Redesigning an antibody Fv against the hnRNP H2 RRM domain

A tryptophan in a surface loop was the most distinctive residue of this site on the target, an RRM domain of human heterogeneous nuclear ribonucleoprotein H2. All structures and binding effects described here were predicted, not measured.

Target sequence: FVVKVRGLPWSCSADEVMRFFSDCKIQNGTSGIRFIYTREGRPSGEAFVELESEEEVKLALKKDRETMGHRYVEVFKSNS

Starting Fv: VH: EVQLVESGGGLVQPGRSLRLSCTASGFTLSSAVMDWVRQAPGKGLEWVAEIDDKEGGYHTEYAESVKGRFTISRDDSKSIVYLQMNSLRTEDTALYYCTRITFKPNLLGTDVFMGVWGKGTTVTVSS VL: DIQMTQSPSSVSASVGDRVTITCRASQSVSSNVNWYQQKPGKAPKLLIYKASNLQSGVPSRFSGSGSGTDFTLTISSLQPEDFASYFCQQVYADPFTFGGGTKVEME

Modelled complex:
């Protein structure tokens, strides 16, 4: 059960993602968060977040377009 | 060897324009986030402008003090970042640095800092 | 924009002194603060990233601490080569703003 997050600050930490999804149960805590990098090693501003159930995915999707700092964060359902 | 070399500074009158260039070598510019930072004589560092890489859609951001007057741009094929400075004011007098943002990934996120700096080019705006 | 208020603006100190420089962010930046050293006529050089991590090649007498809004750079025993200006920078949110700087000069 995976969501994709987009629009993260480049310096975003796994703890900040955990805090953003504090109402959701992330599979294996911070280990369930995978930051996406370009071929050159730069953070893309995206991450995959593994959730414990489909119900947690529904909760996570409600966070779409909420802000982290002053950036809008987008949340999508992921099939992988 | 990674290097940034600024050029195009000089003495100009208020209201005039200058274009600064930052020539990058030793890395692929199209994958780099690039900034301009200035330092007025005897003063601190002031962030001026930023341009994202190709994957970031080349988004630009400006300090409020320069918005509407300065334009950051890039030509990745030439490995050059530009700062077009219009309607210059005496308070724009500074040493202008080009800098590359460094990203250092780790298990819990990414550390972000200005890891590569040029030696700067001086802009003096005076009557 | 996030403002970084750095203090003091200058410090007069002697070799061997402990020097402490503070930086306050106008809003929480988590631990996303860097510290730079700048010697006269030179570009800034990274000392500390992510509030407390020492950059490679930086002497262990430099240390950083803080989280949220309050951050500190400490030089435990000042050396002759440490007379320079120091700047904090937040990298939590664009634009990546700097503190006003602290000049450390010989007493």
């Amino acid at each position: 059960f995976v969501v994709k997050v987009r629009g993260l600050p480049w310096s975003c930490s796994a703890d900040e993602v955990m805090r953003f999804f504090s109402d959701c149960k992330i599979q294996n805590g911070t280990s369930g968060i995978r930051f996406i990098y370009t071929r050159e090693g730069r953070p893309s501003g995206e991450a995959f977040v593994e959730l414990e159930s489909e119900e947690e995915v529904k909760l996570a999707l409600k966070k779409d377009r909420e802000t982290m700092g002053h950036r809008y964060v987008e949340v999508f359902k992921s099939n992988s | 060897e990674v290097q940034l070399v600024e050029s195009g500074g000089g003495l100009v009158q208020p209201g005039r324009s200058l274009r600064l260039s930052c020539t990058a070598s030793g890395f692929t510019l199209s994958s780099a986030v690039m900034d301009w930072v200035r330092q007025a004589p005897g003063k601190g560092l002031e962030w001026v402008a930023e341009i994202d890489d190709k994957e970031g859609g080349y988004h630009t951001e400006y300090a409020e003090s320069v918005k509407g007057r300065f334009t950051i741009s890039r030509d990745d094929s030439k490995s050059i970042v530009y700062l077009q400075m219009n309607s210059l004011r005496t308070e724009d007098t500074a040493l202008y640095y080009c800098t590359r943002i460094t990203f250092k990934p780790n298990l819990l996120g990414t550390d972000v800092f200005m890891g590569v700096w040029g030696k700067g080019t001086t802009v003096t705006v005076s009557s | 924009d996030i403002q970084m208020t750095q203090s003091p603006s200058s410090v007069s100190a002697s070799v061997g002194d402990r020097v402490t420089i503070t930086c306050r962010a106008s809003q929480s930046v988590s631990s996303n603060v860097n510290w730079y050293q700048q010697k006269p006529g030179k570009a800034p050089k990274l000392l500390i990233y992510k509030a407390s991590n020492l950059q490679s090649g930086v002497p262990s007498r430099f240390s950083g601490s803080g989280s949220g809004t309050d951050f500190t750079l400490t030089i435990s025993s000042l050396q002759p080569e440490d007379f320079a200006s120091y700047f904090c920078q937040q990298v939590y949110a664009d634009p990546f703003t700097f503190g006003g700087g602290t000049k450390v000069e010989m007493e």

Numbering runs sequentially along each chain rather than by an antibody scheme, and binder residues are marked VH or VL. At the start, that tryptophan, target Trp10, lay against VH Val33, Glu50, Asp52, Phe103 and Val112, and VL Phe96. Target Ser11 made hydrogen bonds with VL Asn32, Lys50 and Val91.

1. VH Val112 to His changed a CDR-H3 residue that rested against target Trp10 and Ser11. The replacement was expected to lower affinity, so the starting design remained the baseline. No reliable binding pose emerged; a larger, polar ring probably fitted poorly beside the tryptophan.

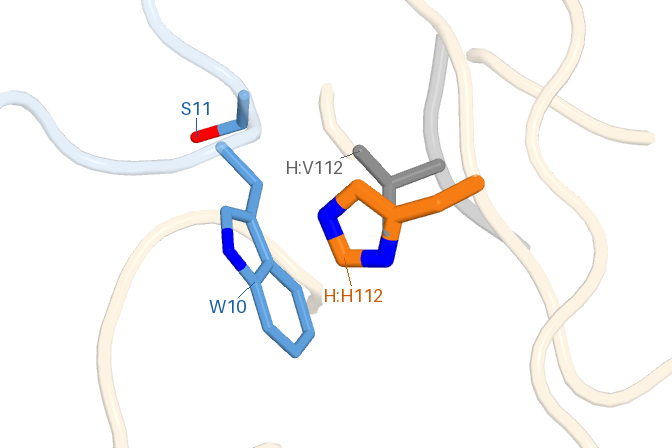
VH Val112 to His beside target Trp10 and Ser11, with the old side chain gray, the new one orange and the target blue. Here and below, any dashes link polar atoms that lie close in one sampled model; the text counts only contacts that most of the models share.

2. VH Asp53 to Asn, in CDR-H2, replaced a residue that packed and formed a salt bridge with target Arg42. The model suggested enhanced recognition, and this became the baseline. VH Asn53 only grazed the arginine, while VH Asp52 took over the salt bridge. One acidic partner may have suited that arginine better than adjacent, competing ones.

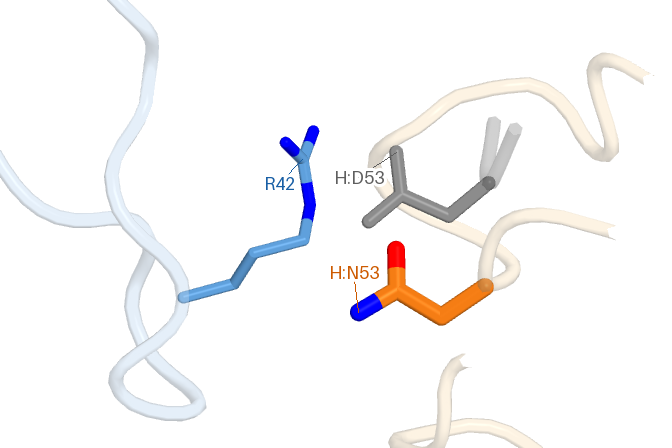
VH Asp53 to Asn, with target Arg42.

3. VH Phe103 to Val (CDR-H3) came with VL Ser30 to Tyr (CDR-L1). The phenylalanine had packed against target Trp10, Arg42 and Pro43, while the serine brushed target Glu16 and Arg19. In this variant the predicted hold was far weaker, and the baseline stood. The complex could not be modelled confidently. Losing the broad aromatic contact was a plausible cause, though the tyrosine was never tested alone.

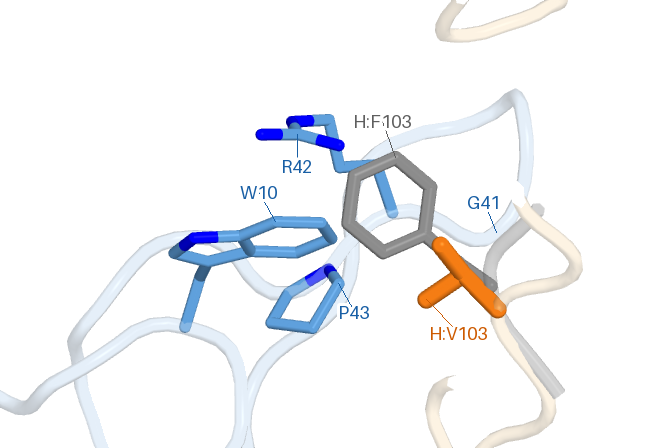
VH Phe103 to Val, with target Trp10, Arg42 and Pro43.

4. VH Asp52 to Trp (CDR-H2) was paired with VL Lys50 to His (CDR-L2). The aspartate had touched target Trp10 and bridged to target Arg42; the lysine had hydrogen-bonded to the backbone of target Ser11. Introducing both gave a large decline in computed binding, and neither was kept. No dependable pose was found, but lost polar contacts or crowding by the new indole could have been responsible.

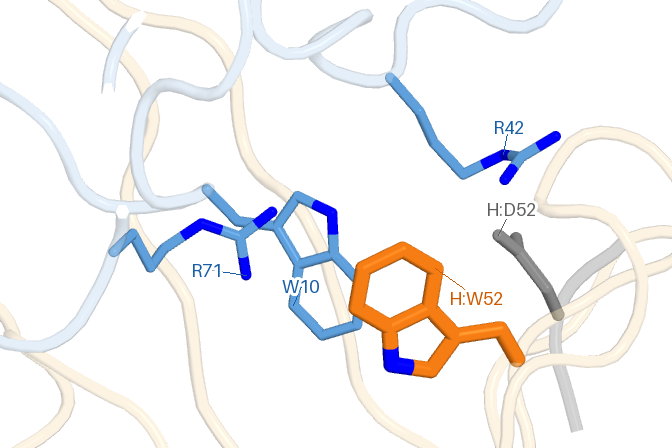
VH Asp52 to Trp, with target Trp10, Arg42 and Arg71.

5. VL Gln27 to Tyr, in CDR-L1, replaced a hydrogen-bond partner of target His70. After this step, predicted affinity was about the same, and the baseline kept glutamine. The tyrosine lay against target Gly69 and His70, apparently trading a hydrogen bond for packing of similar worth.

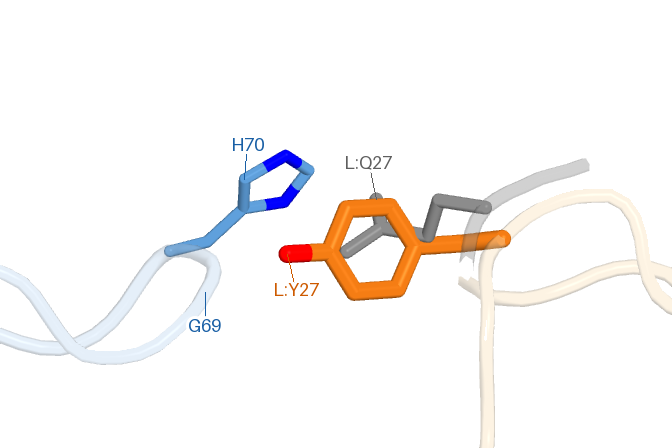
VL Gln27 to Tyr, with target Gly69 and His70.

6. VL Tyr92 to Lys and VL Phe96 to Met both altered CDR-L3, where the tyrosine had contacted target Glu16 and Gly69, and the phenylalanine target Trp10. The pair was expected to lower affinity sharply and was dropped. The binder's placement became uncertain. Flexible chains may have substituted poorly for rings, although either replacement could have dominated.

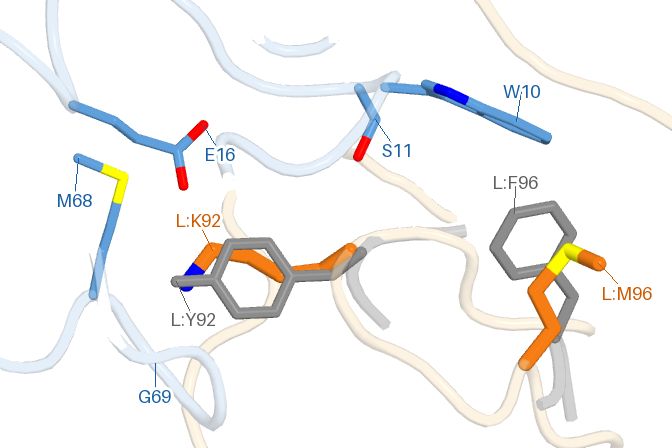
VL Tyr92 to Lys and Phe96 to Met, with target Trp10, Glu16 and Gly69.

7. VH Pro105 to Tyr and VH Leu108 to Tyr changed CDR-H3. The proline had leaned on target Tyr37, and the leucine had shared a backbone hydrogen bond with target Ala14. The model suggested that the pair hindered recognition, so the baseline stayed. With no trustworthy pose to inspect, a disturbed loop shape was only a guess at the cause.

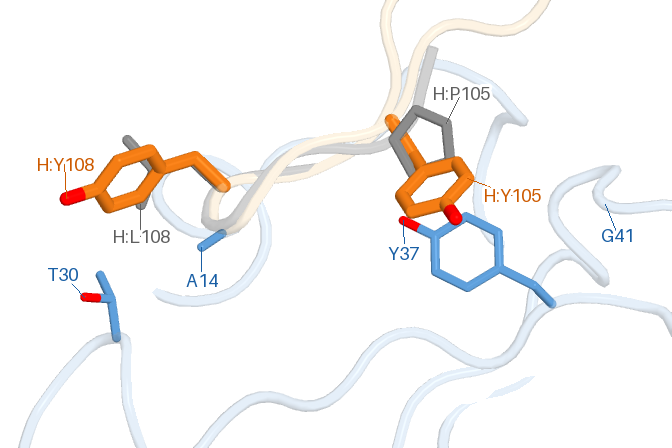
VH Pro105 to Tyr and Leu108 to Tyr, with target Ala14 and Tyr37.

8. VH Glu55 to Asp (CDR-H2) accompanied VH Gly109 to Ala (CDR-H3). The glutamate had touched target Thr38 and hydrogen-bonded to the backbone of target Arg39; the glycine had skimmed target Cys12, Ser13, Phe35 and Tyr37. This variant's modelled hold was essentially unchanged, and it was not adopted. The aspartate packed against target Thr38 and Glu40, bringing negative charges together, while the alanine met target Ser13. Small gains and losses may have cancelled.

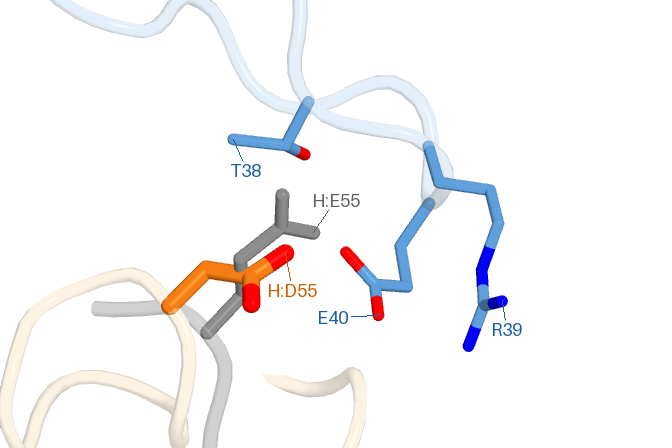
VH Glu55 to Asp, with target Thr38, Arg39 and Glu40.

9. VH Phe103 to Trp and VH Gly109 to Ile enlarged both the ring against target Trp10, Arg42 and Pro43 and the residue near target Ser13 and Tyr37. Introducing them brought a steep decline in predicted binding, and both were discarded. No convincing pose resulted; either side chain might have exceeded the available room.

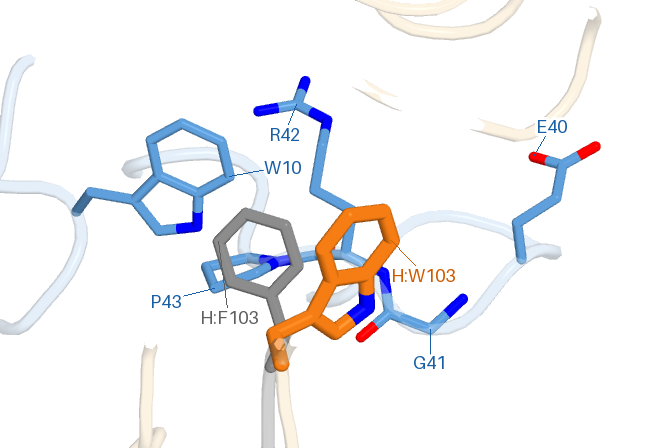
VH Phe103 to Trp, with target Trp10, Glu40, Arg42 and Pro43.

10. VH Phe103 to Ala, alone, replaced the ring that contacted target Trp10, Arg42 and Pro43. Afterwards computed affinity was far lower, and phenylalanine stayed. Although the pose was unresolved, this step isolated the position. Together with the valine and tryptophan variants, it suggested a space well matched to a phenyl ring.

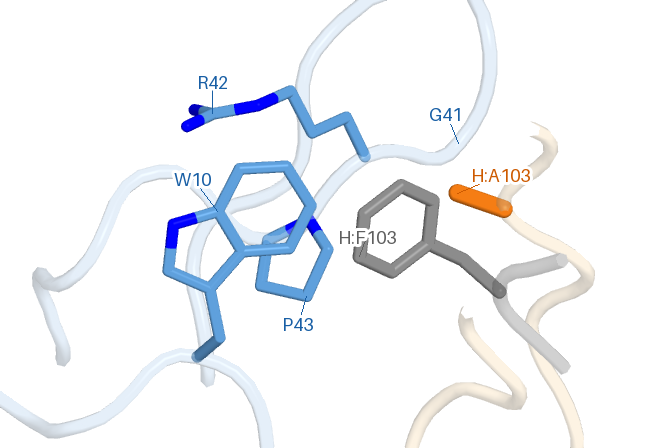
VH Phe103 to Ala, with target Trp10, Arg42 and Pro43.

11. VH Asn53 to Trp changed the CDR-H2 residue that lightly touched target Arg42. It was expected to lower affinity and was not retained. The model settled on no clear pose. A position that accommodated aspartate and asparagine perhaps lacked space for an indole.

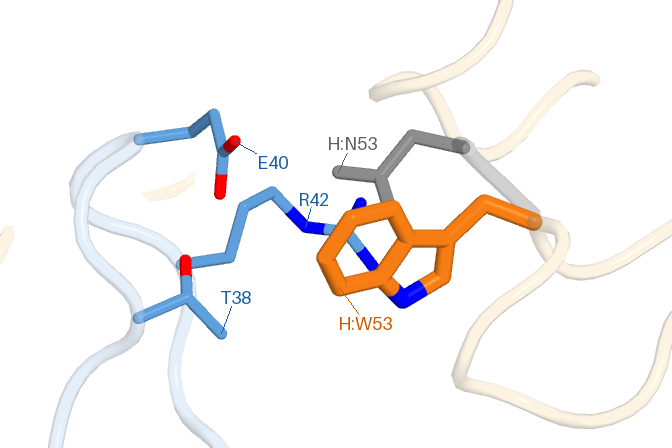
VH Asn53 to Trp, with target Thr38, Glu40 and Arg42.

12. VH Ser31 to Asp (CDR-H1) was combined with VH Glu55 to Thr (CDR-H2). The serine had rested on target Glu40, and the glutamate had engaged target Thr38 and the Arg39 backbone. The model suggested greatly enhanced recognition, and both entered the baseline. VH Asp31 formed a salt bridge with target Arg39, despite sitting against the like-charged target Glu40. VH Thr55 still packed against target Thr38, and both it and VH Asn53 hydrogen-bonded to target Glu40. Better polar matching to this loop was the likely reason, with neither replacement separately credited.

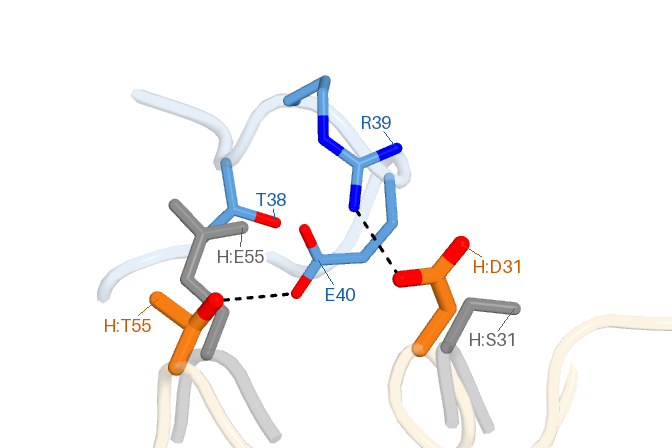
VH Ser31 to Asp and Glu55 to Thr, with target Thr38, Arg39 and Glu40.

13. VL Tyr92 to Phe and VL Ala93 to His changed CDR-L3. In this baseline the tyrosine only brushed target Pro9, Ser11, Glu16 and Gly69, and the alanine had no consistent contact. The variant's predicted hold was stronger, and both were carried forward. VL Phe92 packed against target Pro9, Glu16 and Met68, and VL His93 against target Gly69 and His70. VL Ser30 gained packing and a hydrogen bond with target Glu16, and VL Asp94 a salt bridge with target Arg71, while VL Phe96 lost its packing against target Trp10. The light chain seemed to have settled more closely onto this flank.

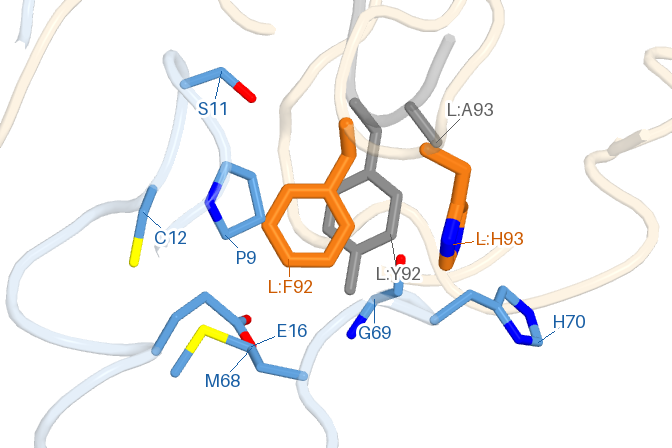
VL Tyr92 to Phe and Ala93 to His, with target Pro9, Glu16, Met68, Gly69 and His70.

14. VH Asp52 to Tyr came with VL His93 to Tyr. The aspartate had contacted target Trp10 and Arg42, and the histidine target Gly69 and His70. Introducing the pair gave a large decline in modelled binding, leaving the baseline in place. Both tyrosines preserved the earlier packing, but the salt bridge to target Arg42 disappeared, and target Tyr37 lost its hydrogen bond with the VH Gly109 backbone and its packing with VH Thr110. New contacts from VH Thr55 to target Glu40 and Arg42, and from VL Phe96 to target Trp10, apparently did not compensate. As in step 4, losing the aspartate was a suspected but unisolated cause.

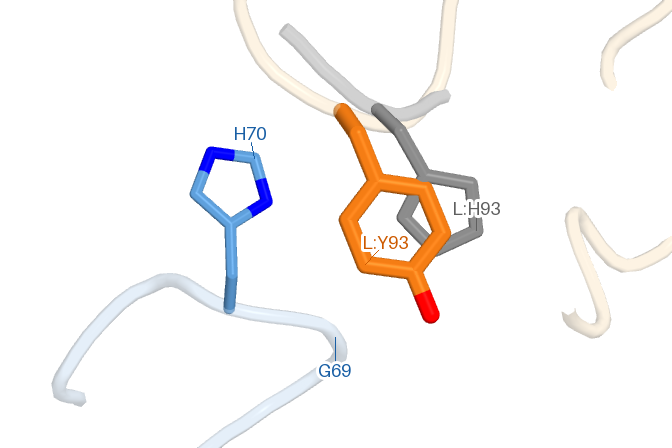
VL His93 to Tyr, with target Gly69 and His70.

15. VH Asp31 to Ser and VH Thr55 to Glu restored the starting residues at positions then contacting target Thr38, Arg39 and Glu40. After this step, predicted affinity was lower, and the baseline was retained. The salt bridge to target Arg39 and the hydrogen bonds to target Glu40 were gone, and VH Glu55 put its negative charge near that glutamate, supporting the interpretation of step 12.

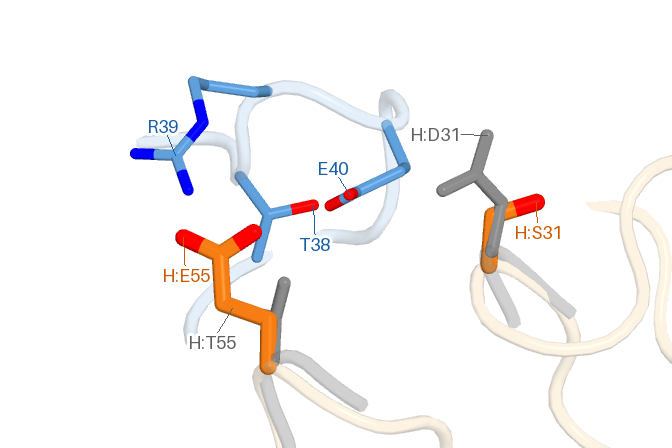
VH Asp31 to Ser and Thr55 to Glu, with target Thr38, Arg39 and Glu40.

The best design came from step 13 and carried VH Asp31, Asn53 and Thr55 with VL Phe92 and His93. It was predicted to bind far better than the start, with moderate confidence in its interface.

Final Fv: VH: EVQLVESGGGLVQPGRSLRLSCTASGFTLSDAVMDWVRQAPGKGLEWVAEIDNKTGGYHTEYAESVKGRFTISRDDSKSIVYLQMNSLRTEDTALYYCTRITFKPNLLGTDVFMGVWGKGTTVTVSS VL: DIQMTQSPSSVSASVGDRVTITCRASQSVSSNVNWYQQKPGKAPKLLIYKASNLQSGVPSRFSGSGSGTDFTLTISSLQPEDFASYFCQQVFHDPFTFGGGTKVEME

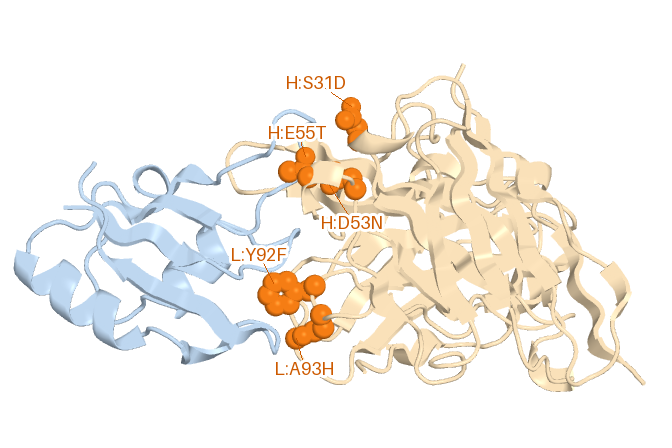
The final complex, with the target pale blue, the binder pale orange and side chains that differ from the start as orange spheres.

Overall, the predictions favored keeping the core around target Trp10: a phenyl ring at VH 103, a compact hydrophobic residue at VH 112, and probably aspartate at VH 52 to pair with target Arg42. Along target Thr38 to Glu40, they favored an acid at VH 31 together with small, neutral hydrogen-bonding residues at VH 53 and 55. On the light-chain flank, they preferred phenylalanine at VL 92 combined with histidine at VL 93. They disfavored resizing VH Phe103, and variants that put bulky aromatics at VH 52 or 53, placed tyrosines at both VH 105 and 108, or removed the rings from both VL 92 and 96.